# A nanobody and its variants against a DUF1330 protein

The starting design is a nanobody that rests mainly by its third binding loop, CDR3, against the helices and strands of a DUF1330 domain-containing protein from Rhodobacterales.

Target sequence: MSVTVVAMVTLNDDEPMALAEYFRVTGPLMERAGAVITKTFDINEVVVGHRPAKKVFIVEYPSRAAVDMVFKSPEYEAVKPTRDIAFSEYSVTVAADNEAAAADVASVD

Starting nanobody: EVQLVESGGGLVQPGRSLTLSCAASGFDFSGAAMGWYRQAPGKQRELVAAIEGSDTYYIDSVRGRFTISRDNAKNSIYLQMNSLRPEDTALYYCARVFRISEDLWYPGYWGQGTQVTVSS

In silico complex, binder last:
Amino acid sequence: MSVTVVAMVTLNDDEPMALAEYFRVTGPLMERAGAVITKTFDINEVVVGHRPAKKVFIVEYPSRAAVDMVFKSPEYEAVKPTRDIAFSEYSVTVAADNEAAAADVASVD
Amino acid sequence: EVQLVESGGGLVQPGRSLTLSCAASGFDFSGAAMGWYRQAPGKQRELVAAIEGSDTYYIDSVRGRFTISRDNAKNSIYLQMNSLRPEDTALYYCARVFRISEDLWYPGYWGQGTQVTVSS
Repeated sequence: MSVTVVAMVTLNDDEPMALAEYFRVTGPLMERAGAVITKTFDINEVVVGHRPAKKVFIVEYPSRAAVDMVFKSPEYEAVKPTRDIAFSEYSVTVAADNEAAAADVASVD
Repeated sequence: EVQLVESGGGLVQPGRSLTLSCAASGFDFSGAAMGWYRQAPGKQRELVAAIEGSDTYYIDSVRGRFTISRDNAKNSIYLQMNSLRPEDTALYYCARVFRISEDLWYPGYWGQGTQVTVSS
């Protein structure tokens, strides 16, 4: 059962080496877990409210356990200080695919 | 289903040229950033070149020798590799990539790879 992860981040442009190191460490972790970035967005304009972050990554993981293979790994724990330098805003959340889920849920109403 | 199929690898002598090709399907190719990675034996996979629209990026070791290009009508990217050196020996992968920052790219999908071997 695949899961979708939504990552909302803002890069610290003054710290390109920390950003590169973060991805150098996390890239192999995500690859081993079978995680694939499928789409990204740059959030360029606020129409109403507050911008949550500047970039959004949509990442498919093959299972909920695969998410833990990355984010509960010793390698990820070790890179957290670098992450905190590389990003001024950072969140990683698990989301439901509302079109698939909405079709199932709508029939239950 | 996303598919990326590389071709054009082979054994060549130093100083010679090769053109790699990659045929893509299963996503909106014309709007996508694409790249070439390589992995030498015992080394980590590294970015070689990327293209987003008409913008191109190259690592220092290949700049001036390699040229990435795309043909949106054929859903294809190419890597023209000139003045090949033994250090260019690697398995070359086509990838759908995402531009993280000016000089930083991250791979999404990639193919199975095509072997380039440069030796006398």

All structures and binding effects here are inferred by computation, not measured. Numbering runs sequentially along each chain and follows no antibody scheme.

In CDR3, Phe98 lies along the target strand from Ile37 to Thr40, and Tyr109 meets target Val36 and Thr38. Binder Ile100, Leu104 and Tyr106 gather around target Phe23. Ile100 also reaches target Phe57, Leu104 meets target Leu19, and Tyr106 touches target Gly27 and Ile37. From the nanobody framework, Arg45 forms a salt bridge with target Glu31.

Each step makes one or more replacements in the template, the best design so far, and is compared with it.

## Step 1: I100M

Problem: If we swap in I100M, does the binder hold the target any differently?

Solution: Yes, it is predicted to lose hold. Binder Ile100 sits against the rings of target Phe23 and Phe57. The methionine variant has no reliable modelled placement, so its contacts are unknown, though a longer, more flexible side chain may fit these rings less well. Ile100 stays.

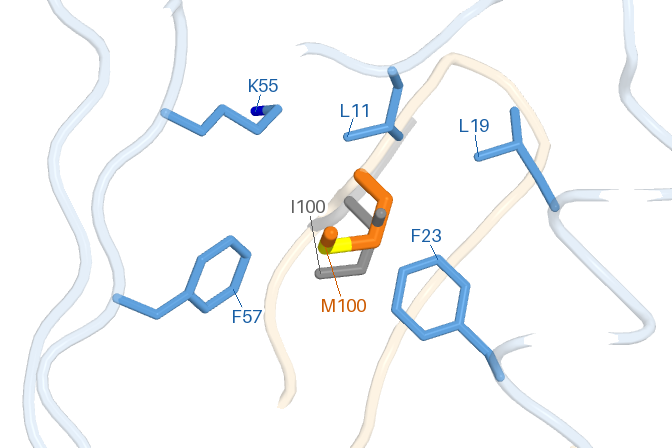
I100M near target Leu19, Phe23 and Phe57, with the old side chain gray, the new one orange and target residues blue. Only one of the repeated predictions is pictured each time, with dashes for its possible hydrogen bonds; some don't hold up in repeat predictions, and the text doesn't count them.

## Step 2: F98H

Problem: Tighter or looser binding after F98H?

Solution: Tighter, by prediction. Like phenylalanine, histidine covers target Ile37 through Thr40, but it adds a hydrogen bond to the Ile37 backbone. Binder Tyr106 also gains one to the backbone of target Gly27. A compact ring with polar nitrogens probably suits a strand whose backbone is within reach. This variant becomes the template.

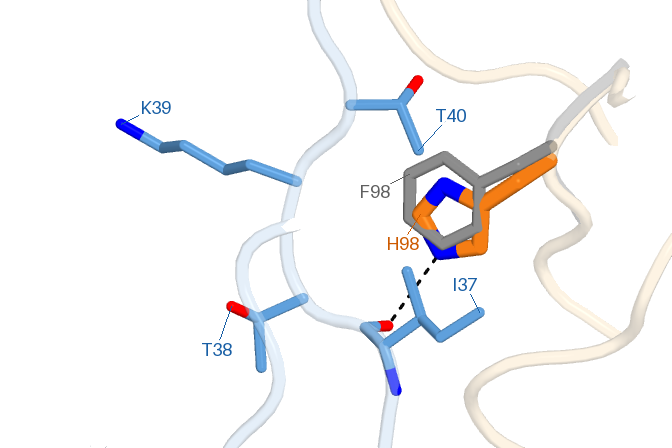
F98H beside target Ile37, Thr38, Lys39 and Thr40.

## Step 3: R99Q

Problem: What is the predicted effect of R99Q on binding?

Solution: Negligible. Binder Arg99 only grazes target Lys55, and glutamine does the same. The positive charge at this loop position appears to matter little. The template keeps Arg99.

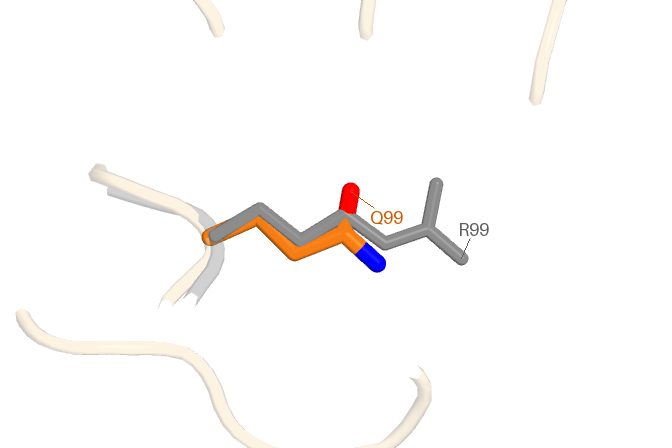
R99Q, with no target residue near enough to be drawn.

## Step 4: H98Y

Problem: Does H98Y change the binder's hold?

Solution: Yes, the computed hold weakens. Tyrosine keeps the hydrogen bond to the target's Ile37 backbone and adds one to that of Thr38, but no longer packs against Thr38 or Lys39. Elsewhere, binder Tyr106 gains target Met30 and binder Ile100 loses target Leu19. The larger ring may lie less snugly along the strand despite its extra bond. His98 stays.

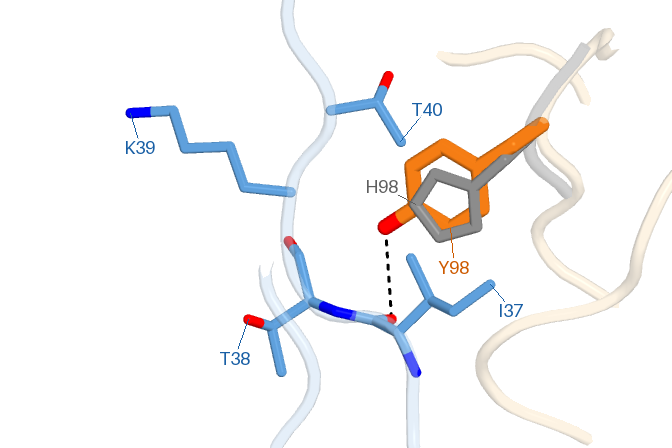
H98Y along target Ile37 to Thr40.

## Step 5: S101I

Problem: Is binding tighter or looser with S101I?

Solution: Looser, as modelled. Binder Ser101 skims target Leu11 and Leu19, whereas isoleucine presses against Leu19. Binder Ile100 and Leu104 both lose that residue, suggesting that the added bulk displaces its neighbours. Binder Tyr106 also shifts its hydrogen bond from the backbone of target Gly27 to that of Glu31, and now leans on Met30 and Glu31. Ser101 stays.

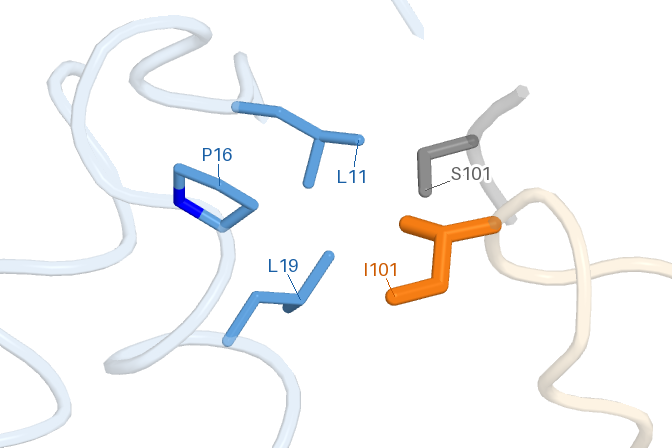
S101I near target Leu11, Pro16 and Leu19.

## Step 6: H98G

Problem: Briefly describe the binding consequence of H98G.

Solution: A large predicted decline. Glycine has no side chain to replace the ring that covers target Ile37 through Thr40 and bonds to the strand's backbone. It may also make the loop floppier, but the variant cannot be placed reliably enough to tell. The template is unchanged.

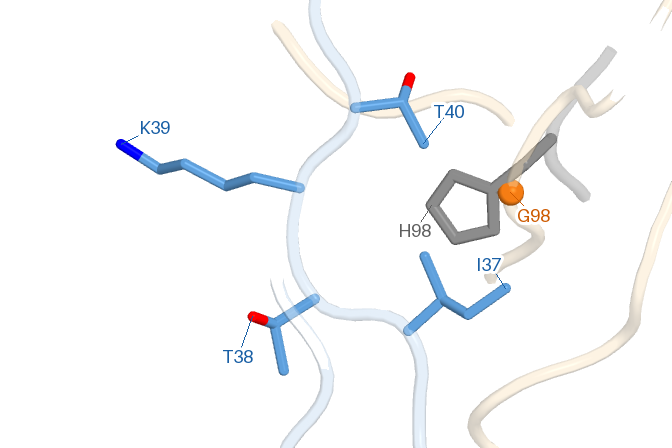
H98G beside target Ile37 to Thr40.

## Step 7: I100L

Problem: With I100L swapped in, does the binder hold on differently?

Solution: Yes, it is expected to hold less well. In this template, Ile100 contacts target Leu19, Phe23 and Phe57, and its backbone hydrogen-bonds to target Lys55. Leucine retains only the phenylalanines. The two side chains are equal in size and similarly hydrophobic, so the position of the branch probably matters. Ile100 stays.

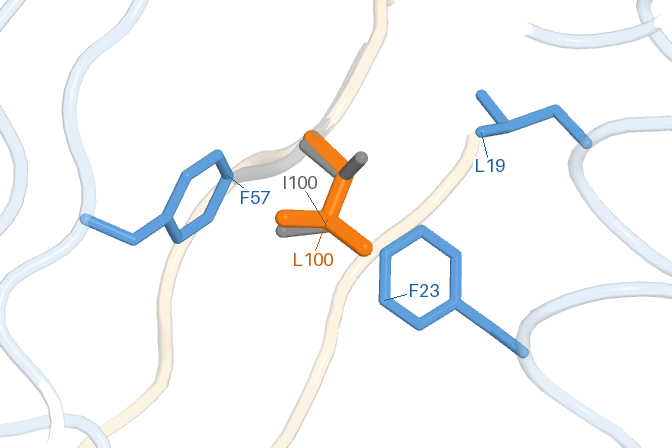
I100L among target Leu19, Phe23 and Phe57.

## Step 8: I100M

Problem: Tighter or looser after I100M, now that the template carries His98?

Solution: Looser again, in the prediction. Methionine keeps target Phe23, Phe57 and the backbone hydrogen bond to Lys55, but loses Leu19, while binder Tyr106 picks up target Met30. Keeping that bond is apparently not enough, which points again to isoleucine's shape. The replacement is dropped.

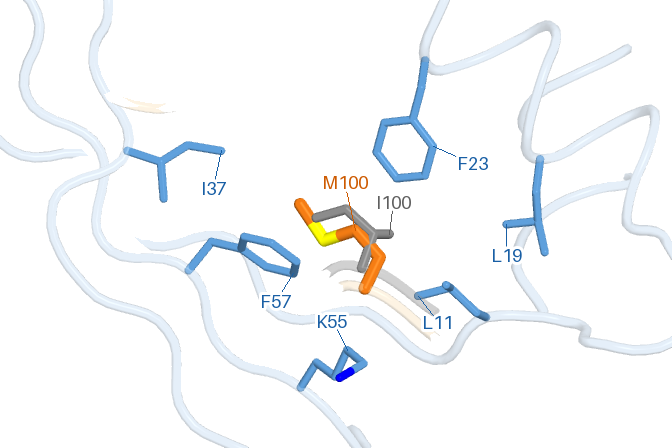
I100M with target Leu19, Phe23, Lys55 and Phe57.

## Step 9: H98T/I100W/L104N

Problem: Sum up what H98T/I100W/L104N does to binding.

Solution: A steep computed decline. No trustworthy arrangement of the complex emerges. The replacements remove the histidine ring from the target strand, put a bulky tryptophan where isoleucine met target Phe23 and Phe57, and make the residue facing target Leu19 and Phe23 polar. Any of these could hurt, and their effects cannot be separated. None is kept.

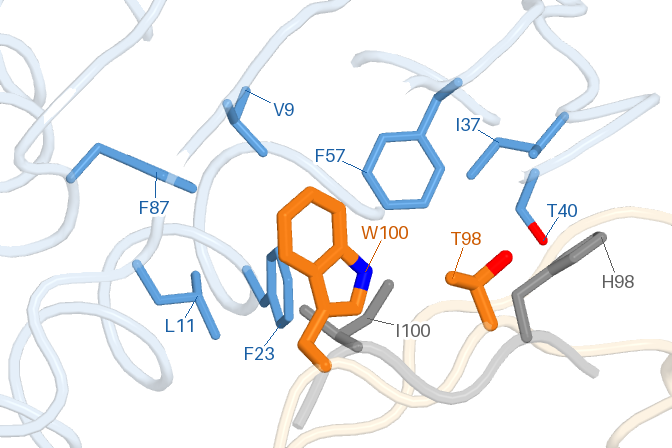
I100W and H98T near target Phe23, Ile37, Thr40 and Phe57.

## Step 10: I100T

Problem: Does the hold differ after I100T?

Solution: Yes, it is predicted to be far weaker. Threonine branches at the same carbon as isoleucine but is smaller and carries a hydroxyl, probably a poor match for the oily target residues Leu19, Phe23 and Phe57. The modelled position is too uncertain to show new contacts. Ile100 stays.

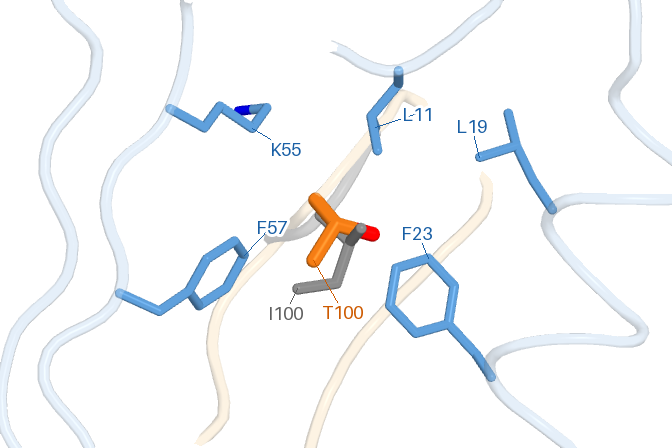
I100T near target Leu19, Phe23, Lys55 and Phe57.

## Step 11: H98T/R99K/I100T

Problem: Does H98T/R99K/I100T tighten or loosen binding?

Solution: It greatly loosens predicted binding, leaving no dependable structure. The binder gives up the histidine on the target strand and the isoleucine on target Phe23 and Phe57, while R99K conserves a charge at the fringe, near target Lys55. I100T was very costly alone and could account for the result, though the others may contribute. The template stands.

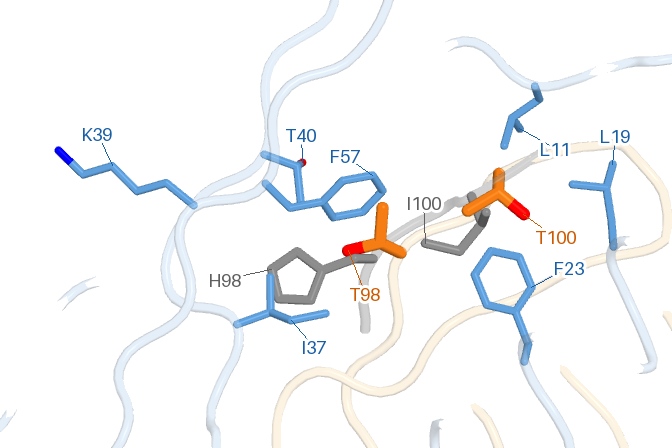
H98T and I100T with target Phe23, Ile37, Lys39, Thr40 and Phe57.

## Step 12: S101T/L104I/Y106R

Problem: Give the predicted binding consequence of S101T/L104I/Y106R.

Solution: Improvement. Binder Thr101 only brushes target Leu11, and Ile104 keeps leucine's contacts with target Leu19 and Phe23. Arg106 still lies against target Phe23 and Ile37 but loses tyrosine's packing and hydrogen bond at Gly27. Binder Ile100 also loses target Leu19. These contacts do not explain the gain, and no single replacement can be credited. All three enter the template.

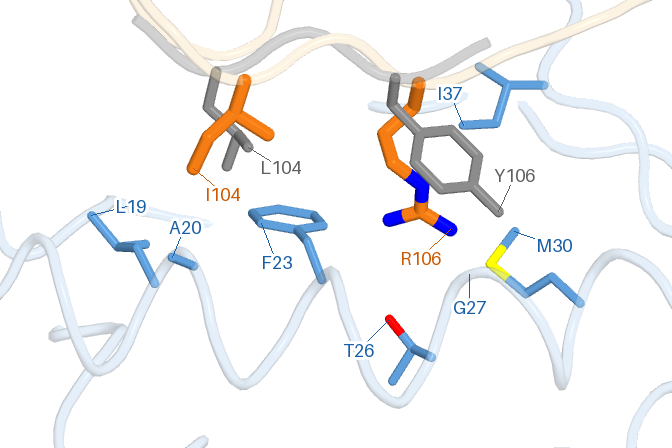
Y106R and L104I near target Leu19, Phe23, Gly27 and Ile37.

## Step 13: Y109S

Problem: If we introduce Y109S, does the hold change?

Solution: Yes, the modelled binder loses hold. In this template, Tyr109, at the end of CDR3, rests on target Val36, which serine scarcely reaches. The ring likely helps by covering that hydrophobic side chain. Tyr109 stays.

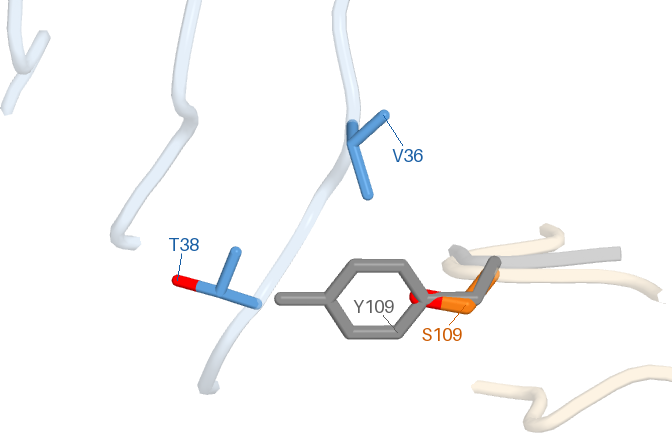
Y109S beside target Val36 and Thr38.

## Step 14: R106L

Problem: Tighter or looser binding after R106L?

Solution: Tighter, as computed. Leucine contacts target Phe23 and Ile37 just as arginine did, and binder Ile100 gains packing against target Lys55. Leucine plausibly covers this nonpolar patch without the cost of drawing a charged group away from water. Leu106 joins the template.

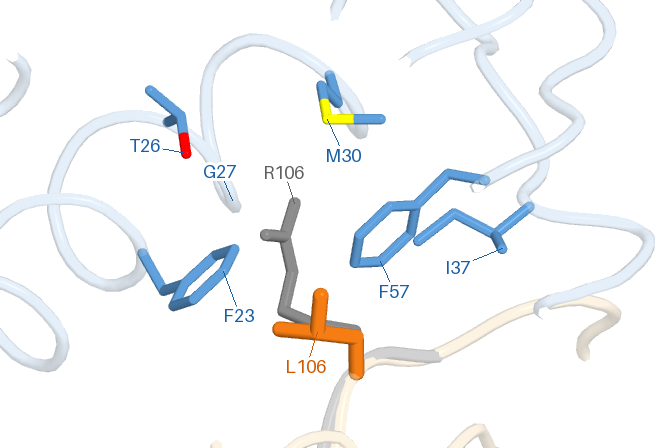
R106L near target Phe23, Met30 and Ile37.

## Step 15: Y109G

Problem: Which word describes the expected effect of Y109G on binding?

Solution: Decline. Binder Tyr109 now lies against both target Val36 and Thr38, and glycine leaves only a faint contact with Val36. As with serine, the likely cost is the loss of the ring's cover over the strand. Tyr109 is retained.

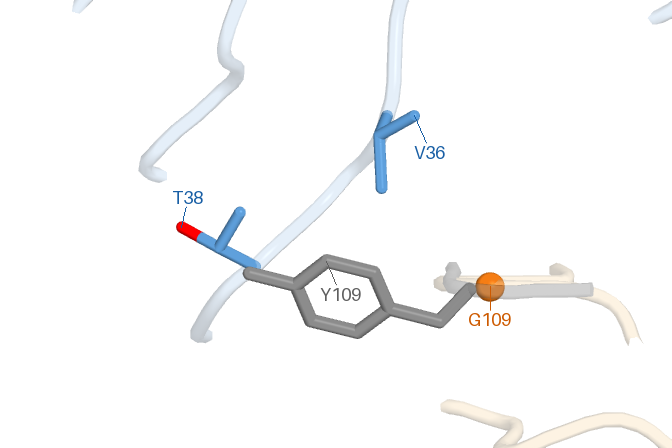
Y109G next to target Val36 and Thr38.

## Step 16: L106T

Problem: Does the L106T variant hold the target any differently?

Solution: Yes, its predicted hold is weaker. Threonine keeps target Ile37 but loses Phe23. Binder Ile104 gains target Ala20, while binder Ile100 stops packing against target Lys55. Threonine seems too short and polar to span the patch that leucine covers. Leu106 stays.

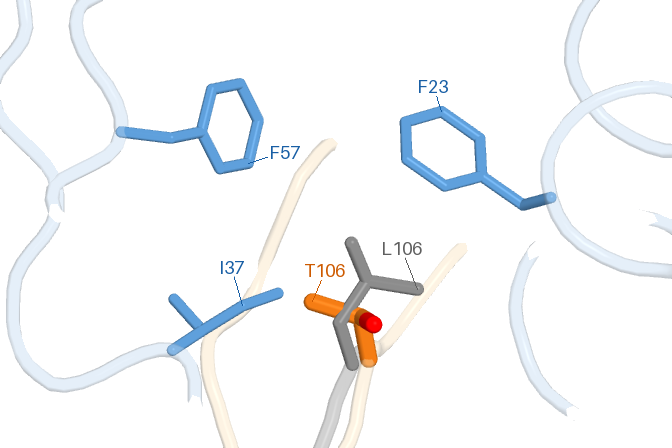
L106T with target Phe23, Ile37 and Phe57.

## The best design

The best design is the template from step 14, which differs from the start by F98H/S101T/L104I/Y106L and is predicted to bind far better.

Final sequence: EVQLVESGGGLVQPGRSLTLSCAASGFDFSGAAMGWYRQAPGKQRELVAAIEGSDTYYIDSVRGRFTISRDNAKNSIYLQMNSLRPEDTALYYCARVHRITEDIWLPGYWGQGTQVTVSS

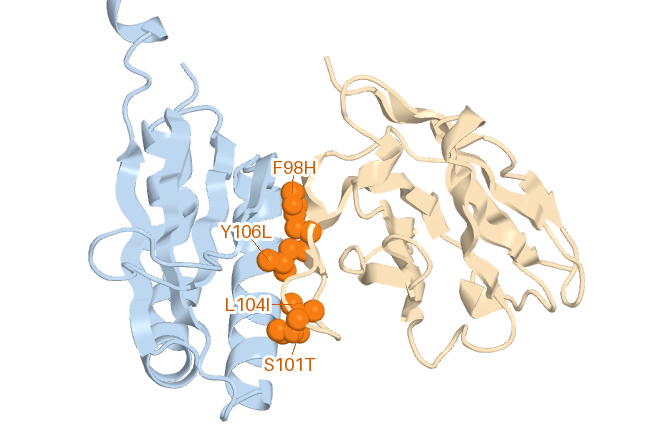
The whole final complex, with the target pale blue, the binder pale orange and side chains that differ from the start as orange spheres.

## What this target wants from a binder

Along the target strand from Val36 to Thr40, the predictions favor rings. Histidine at binder position 98 combines packing with a hydrogen bond to the target's Ile37 backbone, and outranks both phenylalanine and tyrosine. Binder Tyr109 covers target Val36 and Thr38.

Where helix meets strands, they favor branched hydrophobic side chains. In the final design, Ile100 rests on target Phe57 and Lys55, with a backbone hydrogen bond to the latter, and Leu106 spans target Phe23 and Ile37. Binder Ile104 covers target Leu19 and Phe23, though it was never tested alone. In the framework, Gln44 touches target Pro28 and Arg45 pairs with target Glu31, but neither was varied.

The predictions argue against glycine at binder position 98, serine or glycine at 109, threonine at 100 or 106, and isoleucine at 101. At position 100, even leucine and methionine fall short, suggesting that this surface needs a matching shape as well as a nonpolar side chain.